# Side-chain swaps in a minibinder against a Pinibacter DUF4783 protein

The binder covered a β-strand surface of a DUF4783 domain-containing protein from Pinibacter, where aromatic side chains lay among acidic and basic ones. The 74-residue starting design met this surface through its third and fourth helices.

Target sequence: MKLSIIGLLLTVFLVVNRDPKPEVAEMDSIVTALKYGDAGMLSRFFDSRIDIELPDKSDNFSRVQAQMILKDFFTNNVVQDFEIKHKGEKSGSQYCIGILMTKSGKYRTTLFMKQKGDKQLLQEISFQFTE

Starting binder: MNLKEFAEKLLSYLKEGKSSEEVFKLMEDFKKEAEKSGSMKSRLNVKLTIIQMMIYEQDPEALKEYLKDYLKSN

The two are predicted to dock like this:
């Protein structure tokens, strides 16, 4: 089946060429950073200030403060996985709600992003302990 | 009305099968009240924006799940 072989090769080529690049602000990159517990990777998507909600503190932080707070959080909660429950997009805003699975328990995680110019920037990240 | 009471009322509307127009009106009335009273903080605005996006998606089961989870934690 000659057409099936050509179609398969084209499909593989398109999939490889469509993978998101690390410097593009996308929800997929943030989800990957959550899966690895990587506050440095997350900080690439911060606005100048970001709202962080944790069980023990909630405030508006600078990029540097937010990165340190999230690094400390991931140090104390070693991430094993992140499972998306809901996500949506409308009018330049995106949200994702999922479960962060850590060695110290599970957290319901909410992400909110807004389009600013050509970039999607993280406006809020929250972790609510669930188990 | 605070966010918890709003979430309870919205969940009740969804369980009763209220129309999309009634659901949108409840949401808009709450947003206007919060804006006028000065209680619209950025975190409240984010939560209301997410709820509004879920209403536009017309997936009441996902919205019910979100509201139930919120009410369990608050």
């Amino acid at each position: 089946m000659k057409l099936s072989i050509i179609g398969l090769l084209l499909t593989v080529f398109l999939v490889v060429n469509r993978d998101p690049k690390p410097e593009v602000a996308e929800m997929d990159s943030i989800v990957t950073a959550l899966k690895y517990g990587d506050a440095g990777m997350l900080s690439r998507f911060f606005d100048s200030r970001i709202d962080i909600e944790l069980p023990d503190k909630s405030d508006n932080f600078s990029r540097v403060q937010a990165q340190m707070i999230l690094k400390d959080f991931f140090t104390n909660n070693v991430v094993q996985d992140f499972e998306i429950k809901h996500k949506g997009e409308k009018s330049g805003s995106q949200y994702c709600i999922g479960i962060l699975m850590t060695k110290s328990g599970k957290y319901r995680t909410t992400l909110f992003m807004k389009q600013k110019g050509d970039k999607q920037l993280l406006q809020e990240i929250s972790f609510q302990f669930t188990e | 009305m605070n966010l918890k009471e709003f979430a309870e009322k919205l969940l009740s509307y969804l369980k009763e099968g209220k129309s999309s127009e009634e659901v949108f009106k409840l949401m808009e009335d709450f947003k206007k009240e919060a804006e006028k009273s000065g209680s619209m903080k950025s975190r409240l605005n984010v939560k209301l924006t997410i709820i509004q996006m879920m209403i536009y998606e017309q997936d009441p089961e996902a919205l019910k799940e979100y509201l139930k989870d919120y009410l369990k934690s608050n």

All structures and effects described here were predicted computationally, and none was checked by experiment. Each trial swapped one or more binder residues in the template, the best design up to that point, and was compared with it.

## 1. Lys47Val

Lys47Val lowered predicted affinity and was discarded. Lys47, in helix 3, had formed salt bridges with the target's Glu53 and Glu124, whereas the short, uncharged valine made no lasting contact. A new salt bridge between binder Asp69 and target Arg108 apparently did not compensate.

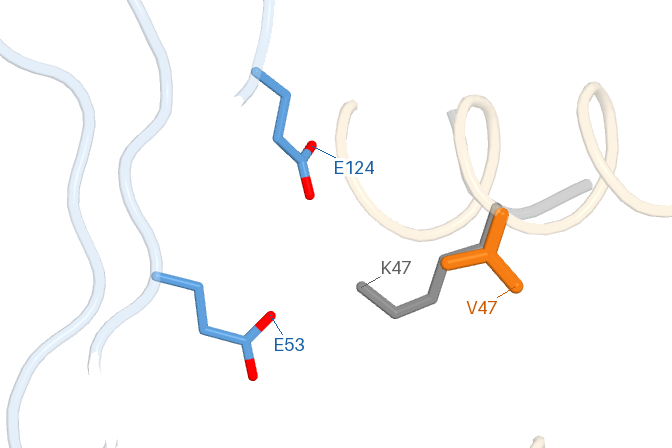
Lys47Val beside target Glu53 and Glu124, with the old side chain in gray, the new one in orange and target residues in blue. These views use one predicted model apiece and draw its polar contacts as dashes; the description keeps to bonds found in a majority of the models.

## 2. Met53Tyr, Met54Asn and Tyr56Arg

With Met53Tyr, Met54Asn and Tyr56Arg together, computed binding fell sharply. In the template, these helix 3 residues had lain against a target patch that included His86, Lys90 and Tyr95. The variant could not be placed reliably on the target, and no single swap could be blamed.

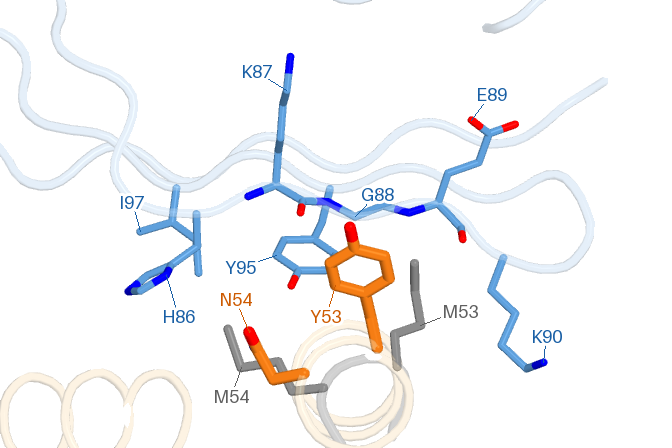
Met53Tyr and Met54Asn laid onto the template's pose, near target His86, Lys90 and Tyr95.

## 3. Ile50Phe, Met53Leu and Glu65Leu

Combining Ile50Phe, Met53Leu and Glu65Leu was expected to reduce affinity greatly. Binder Ile50 and Met53 had both rested on target Tyr95, while Glu65 in helix 4 had hydrogen-bonded to target His86. No dependable binding mode emerged, so greater hydrophobicity alone seemed insufficient.

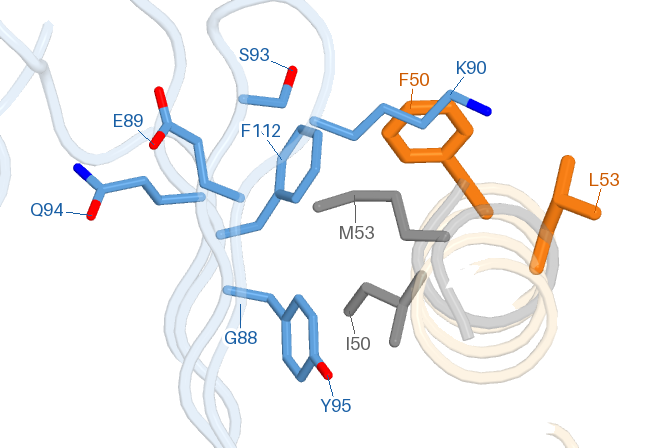
Ile50Phe and Met53Leu near target Ser93, Tyr95 and Phe112.

## 4. Ser73Val

Ser73Val left predicted affinity essentially unchanged, and the template was kept. Ser73, near the end of helix 4, had only grazed target Arg108 and Gln128. Valine reached target Thr130, but this peripheral contact appeared to add little.

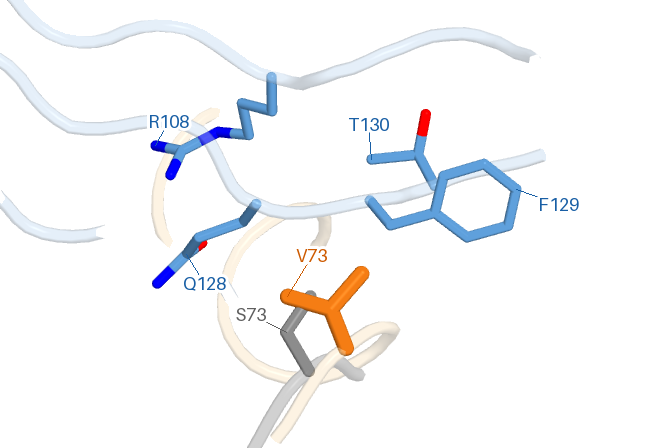
Ser73Val with target Arg108, Gln128 and Thr130.

## 5. Ile50Leu, Glu57Asp and Ala62Gly

Computed binding went down with Ile50Leu, Glu57Asp and Ala62Gly. Leucine kept isoleucine's contact with target Tyr95 but touched Thr110 in place of Phe112. Binder Asp57 still hydrogen-bonded to that tyrosine, and Gly62, like alanine, hardly reached target His86. Polar contacts were also gained and lost elsewhere, leaving the cause unresolved.

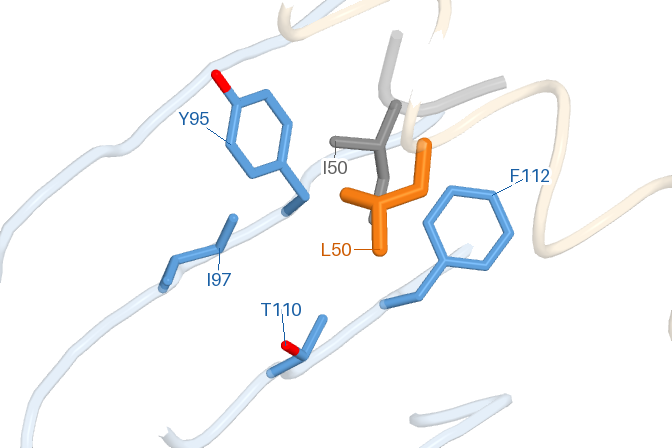
Ile50Leu among target Tyr95, Ile97, Thr110 and Phe112.

## 6. Ala62Ser

Ala62Ser made no appreciable difference to computed binding and was not retained. Both small side chains at this helix 4 position merely brushed target His86, and the added hydroxyl found no partner on the target.

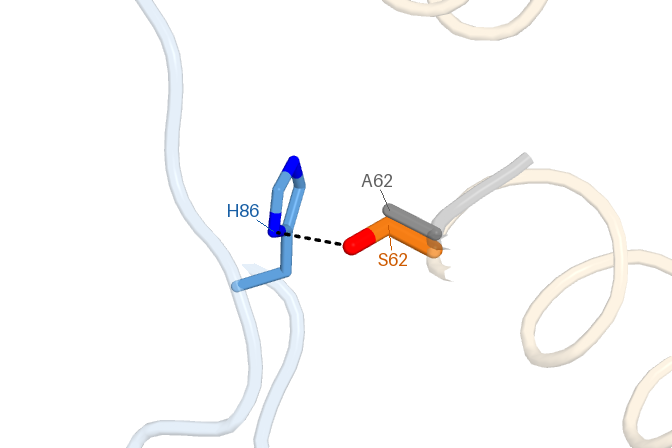
Ala62Ser next to target His86.

## 7. Glu57Asp

For Glu57Asp alone, predicted affinity was lower. Glutamate had hydrogen-bonded to target Tyr95, but aspartate, one methylene shorter, held no stable contact. Since it had made that bond in trial 5, aspartate probably could reach the tyrosine, only less dependably.

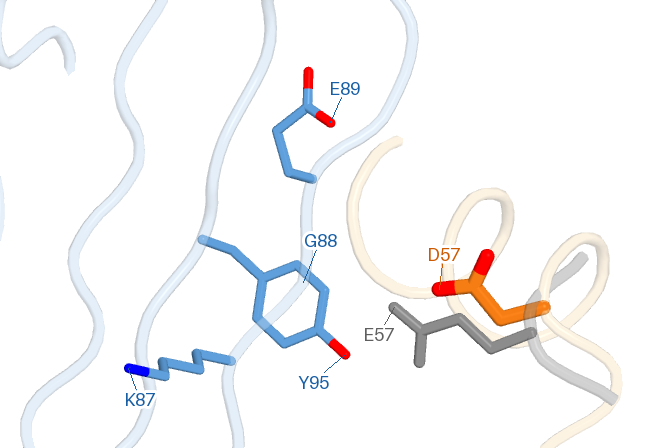
Glu57Asp near target Lys87, Glu89 and Tyr95.

## 8. Met53Gln

Met53Gln was expected to reduce affinity severely. Methionine had nestled against target Glu89, Lys90, Ser93 and Tyr95, whereas the glutamine variant had no credible placement. The two side chains are similar in length, which suggested that a polar amide was poorly suited to this site.

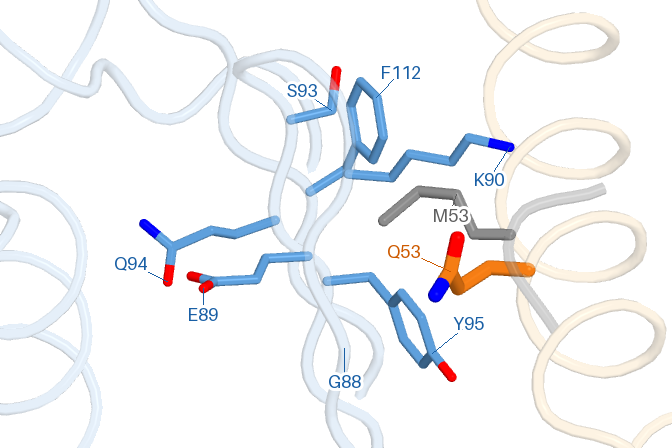
Met53Gln with target Glu89, Lys90, Ser93 and Tyr95.

## 9. Ala62Leu

Ala62Leu raised predicted affinity and was carried into the template. Leucine lay against target His86, apparently filling a gap that alanine and serine had left open. Binder Asp69 also gained a salt bridge with target Arg108, while binder Glu65 lost its hydrogen bond to the histidine.

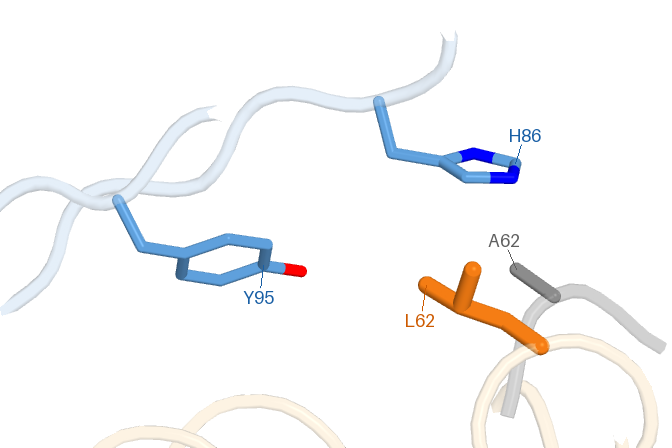
Ala62Leu beside target His86 and Tyr95.

## 10. Ile50Arg

After Ile50Arg, computed binding dropped steeply. Isoleucine had sat against the rings of target Tyr95 and Phe112, and with arginine the complex could not be modelled with confidence. Burying a long, charged side chain there was probably too costly, despite the target's acidic residues nearby.

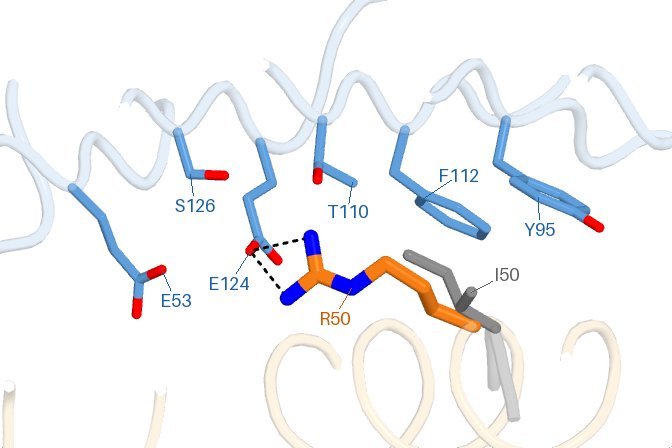
Ile50Arg near target Glu53, Tyr95, Phe112 and Glu124.

## 11. Met53Ile, Tyr56His and Glu65Asp

Predicted affinity was lower with Met53Ile, Tyr56His and Glu65Asp, and the variant was set aside. Binder Ile53 kept target Lys90 and Tyr95, added Gly88, and gave up Glu89 and Ser93. Histidine took over tyrosine's contact with target Lys90. Binder Asp65 lost glutamate's faint touch on target His86, and binder Glu57 no longer leaned on Tyr95. These effects could not be separated.

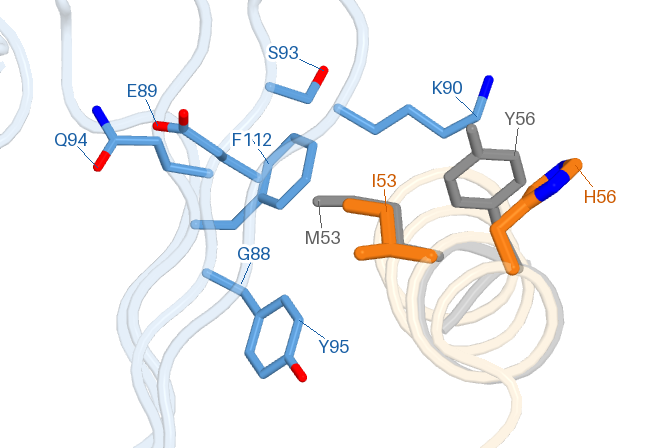
Met53Ile and Tyr56His near target Gly88, Lys90 and Tyr95.

## 12. Glu57Asn

Glu57Asn sent computed binding far down. Glutamate had both hydrogen-bonded to and rested on target Tyr95, whereas the asparagine variant gave no trustworthy complex. Taken with the milder loss for aspartate, this suggested that length and negative charge both mattered.

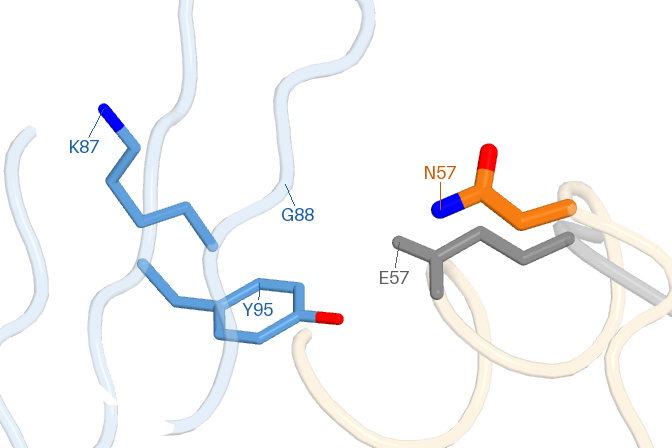
Glu57Asn with target Lys87, Gly88 and Tyr95.

## 13. Val46Asn, Met53Ile and Tyr56His

Val46Asn, Met53Ile and Tyr56His were together expected to enhance affinity, and all three entered the template. Asparagine, in helix 3, preserved valine's packing against target Phe112 and Glu124 while adding hydrogen bonds to Asp51 and Glu124. Binder Ile53 touched target Gly88, Glu89, Ser93 and Tyr95, and binder His56 stayed against Lys90.

The last two swaps had also appeared in trial 11. The contrast could therefore reflect a benefit from binder Asn46, a penalty from binder Asp65, or both.

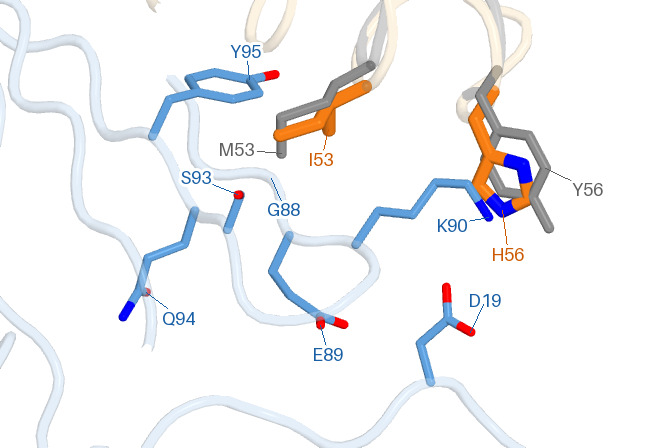
Met53Ile and Tyr56His with target Gly88, Glu89, Lys90, Ser93 and Tyr95.

## 14. Tyr66Asp

Tyr66Asp gave a much lower predicted affinity. The helix 4 tyrosine had only skimmed target Ile97, while aspartate gained a hydrogen bond to target His86, and binder Asn46 lost its packing against target Glu124. These contacts did not explain so large a loss. The ring may have supported the binder's own fold.

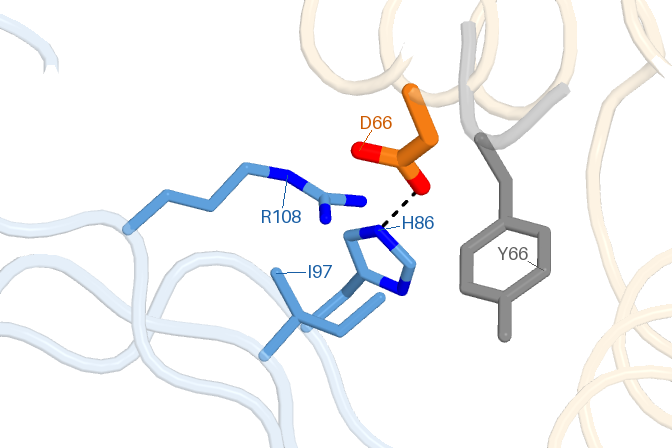
Tyr66Asp among target His86, Ile97 and Arg108.

## 15. Ile50Tyr, Leu62Thr and Asp69Gln

Computed binding went down heavily with Ile50Tyr, Leu62Thr and Asp69Gln. The binder adopted a different pose, in which Tyr50 left target Tyr95 for Ile97 and Thr110, still touching Phe112, and hydrogen-bonded to Arg108. Binder Thr62 lacked leucine's contact with target His86, and Gln69 lacked aspartate's salt bridge to target Arg108. Any of these changes could have contributed.

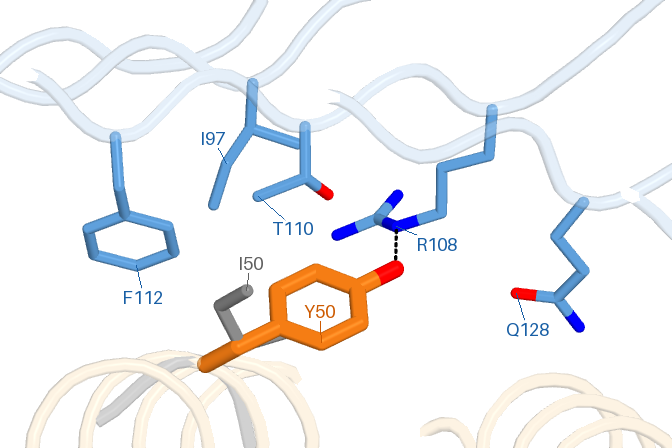
Ile50Tyr with the old binder laid onto the new pose, near target Ile97, Arg108, Thr110 and Phe112.

## 16. Thr49Tyr

Thr49Tyr was expected to reduce affinity substantially. Like threonine, the helix 3 tyrosine contacted target Phe112, and it also reached Lys114. The added contact did not account for the decline, although the bulky ring may have crowded the helix against the strands.

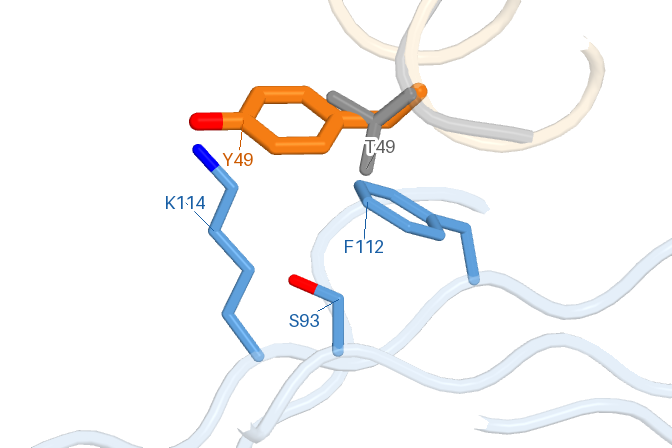
Thr49Tyr near target Ser93, Phe112 and Lys114.

## 17. Arg43Ser

With Arg43Ser, predicted affinity was higher, and the swap was adopted. Arginine, in helix 3, had lain against target Asp51 and Ser58 and formed a salt bridge with Glu53. Serine hydrogen-bonded to target Glu53 and Glu124 and stayed against Asp51, adding a backbone hydrogen bond to it. A compact donor seemed to suit this acidic cluster better than a long, flexible cation.

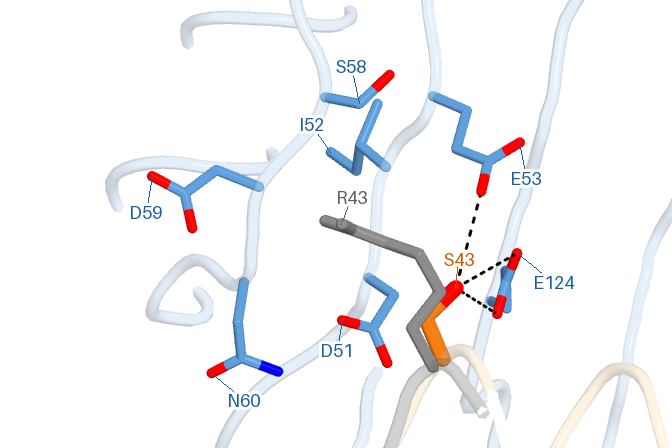
Arg43Ser beside target Asp51, Glu53 and Glu124.

## The final design and what the target favored

The best design carried Arg43Ser, Val46Asn, Met53Ile, Tyr56His and Ala62Leu. Its predicted affinity was far higher than that of the starting binder, and its interface was modelled with confidence.

Final binder: MNLKEFAEKLLSYLKEGKSSEEVFKLMEDFKKEAEKSGSMKSSLNNKLTIIQIMIHEQDPELLKEYLKDYLKSN

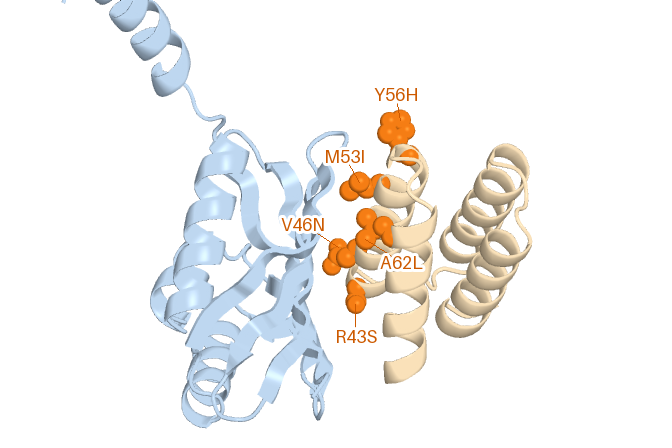
The final complex, with the target in pale blue, the binder in pale orange and side chains that differ from the start as orange spheres.

The predictions favored a nonpolar center on the target's Tyr95 and Phe112, supplied by binder Ile50 and by methionine or isoleucine at position 53, with a compact Thr49 alongside. Against the target's acidic Asp51, Glu53 and Glu124, they favored small hydrogen-bond donors, Ser43 and possibly Asn46, together with the positive charge of Lys47. Binder position 57 did best as a full-length glutamate bonded to target Tyr95, and position 62 as a leucine large enough to reach target His86. Binder Asp69 paired with target Arg108, although it was never swapped alone.

In the binder, the predictions argued against arginine at position 50, glutamine at 53, a bulky ring at 49, shortening Glu57, removing the charge of Lys47 and replacing Tyr66 with aspartate.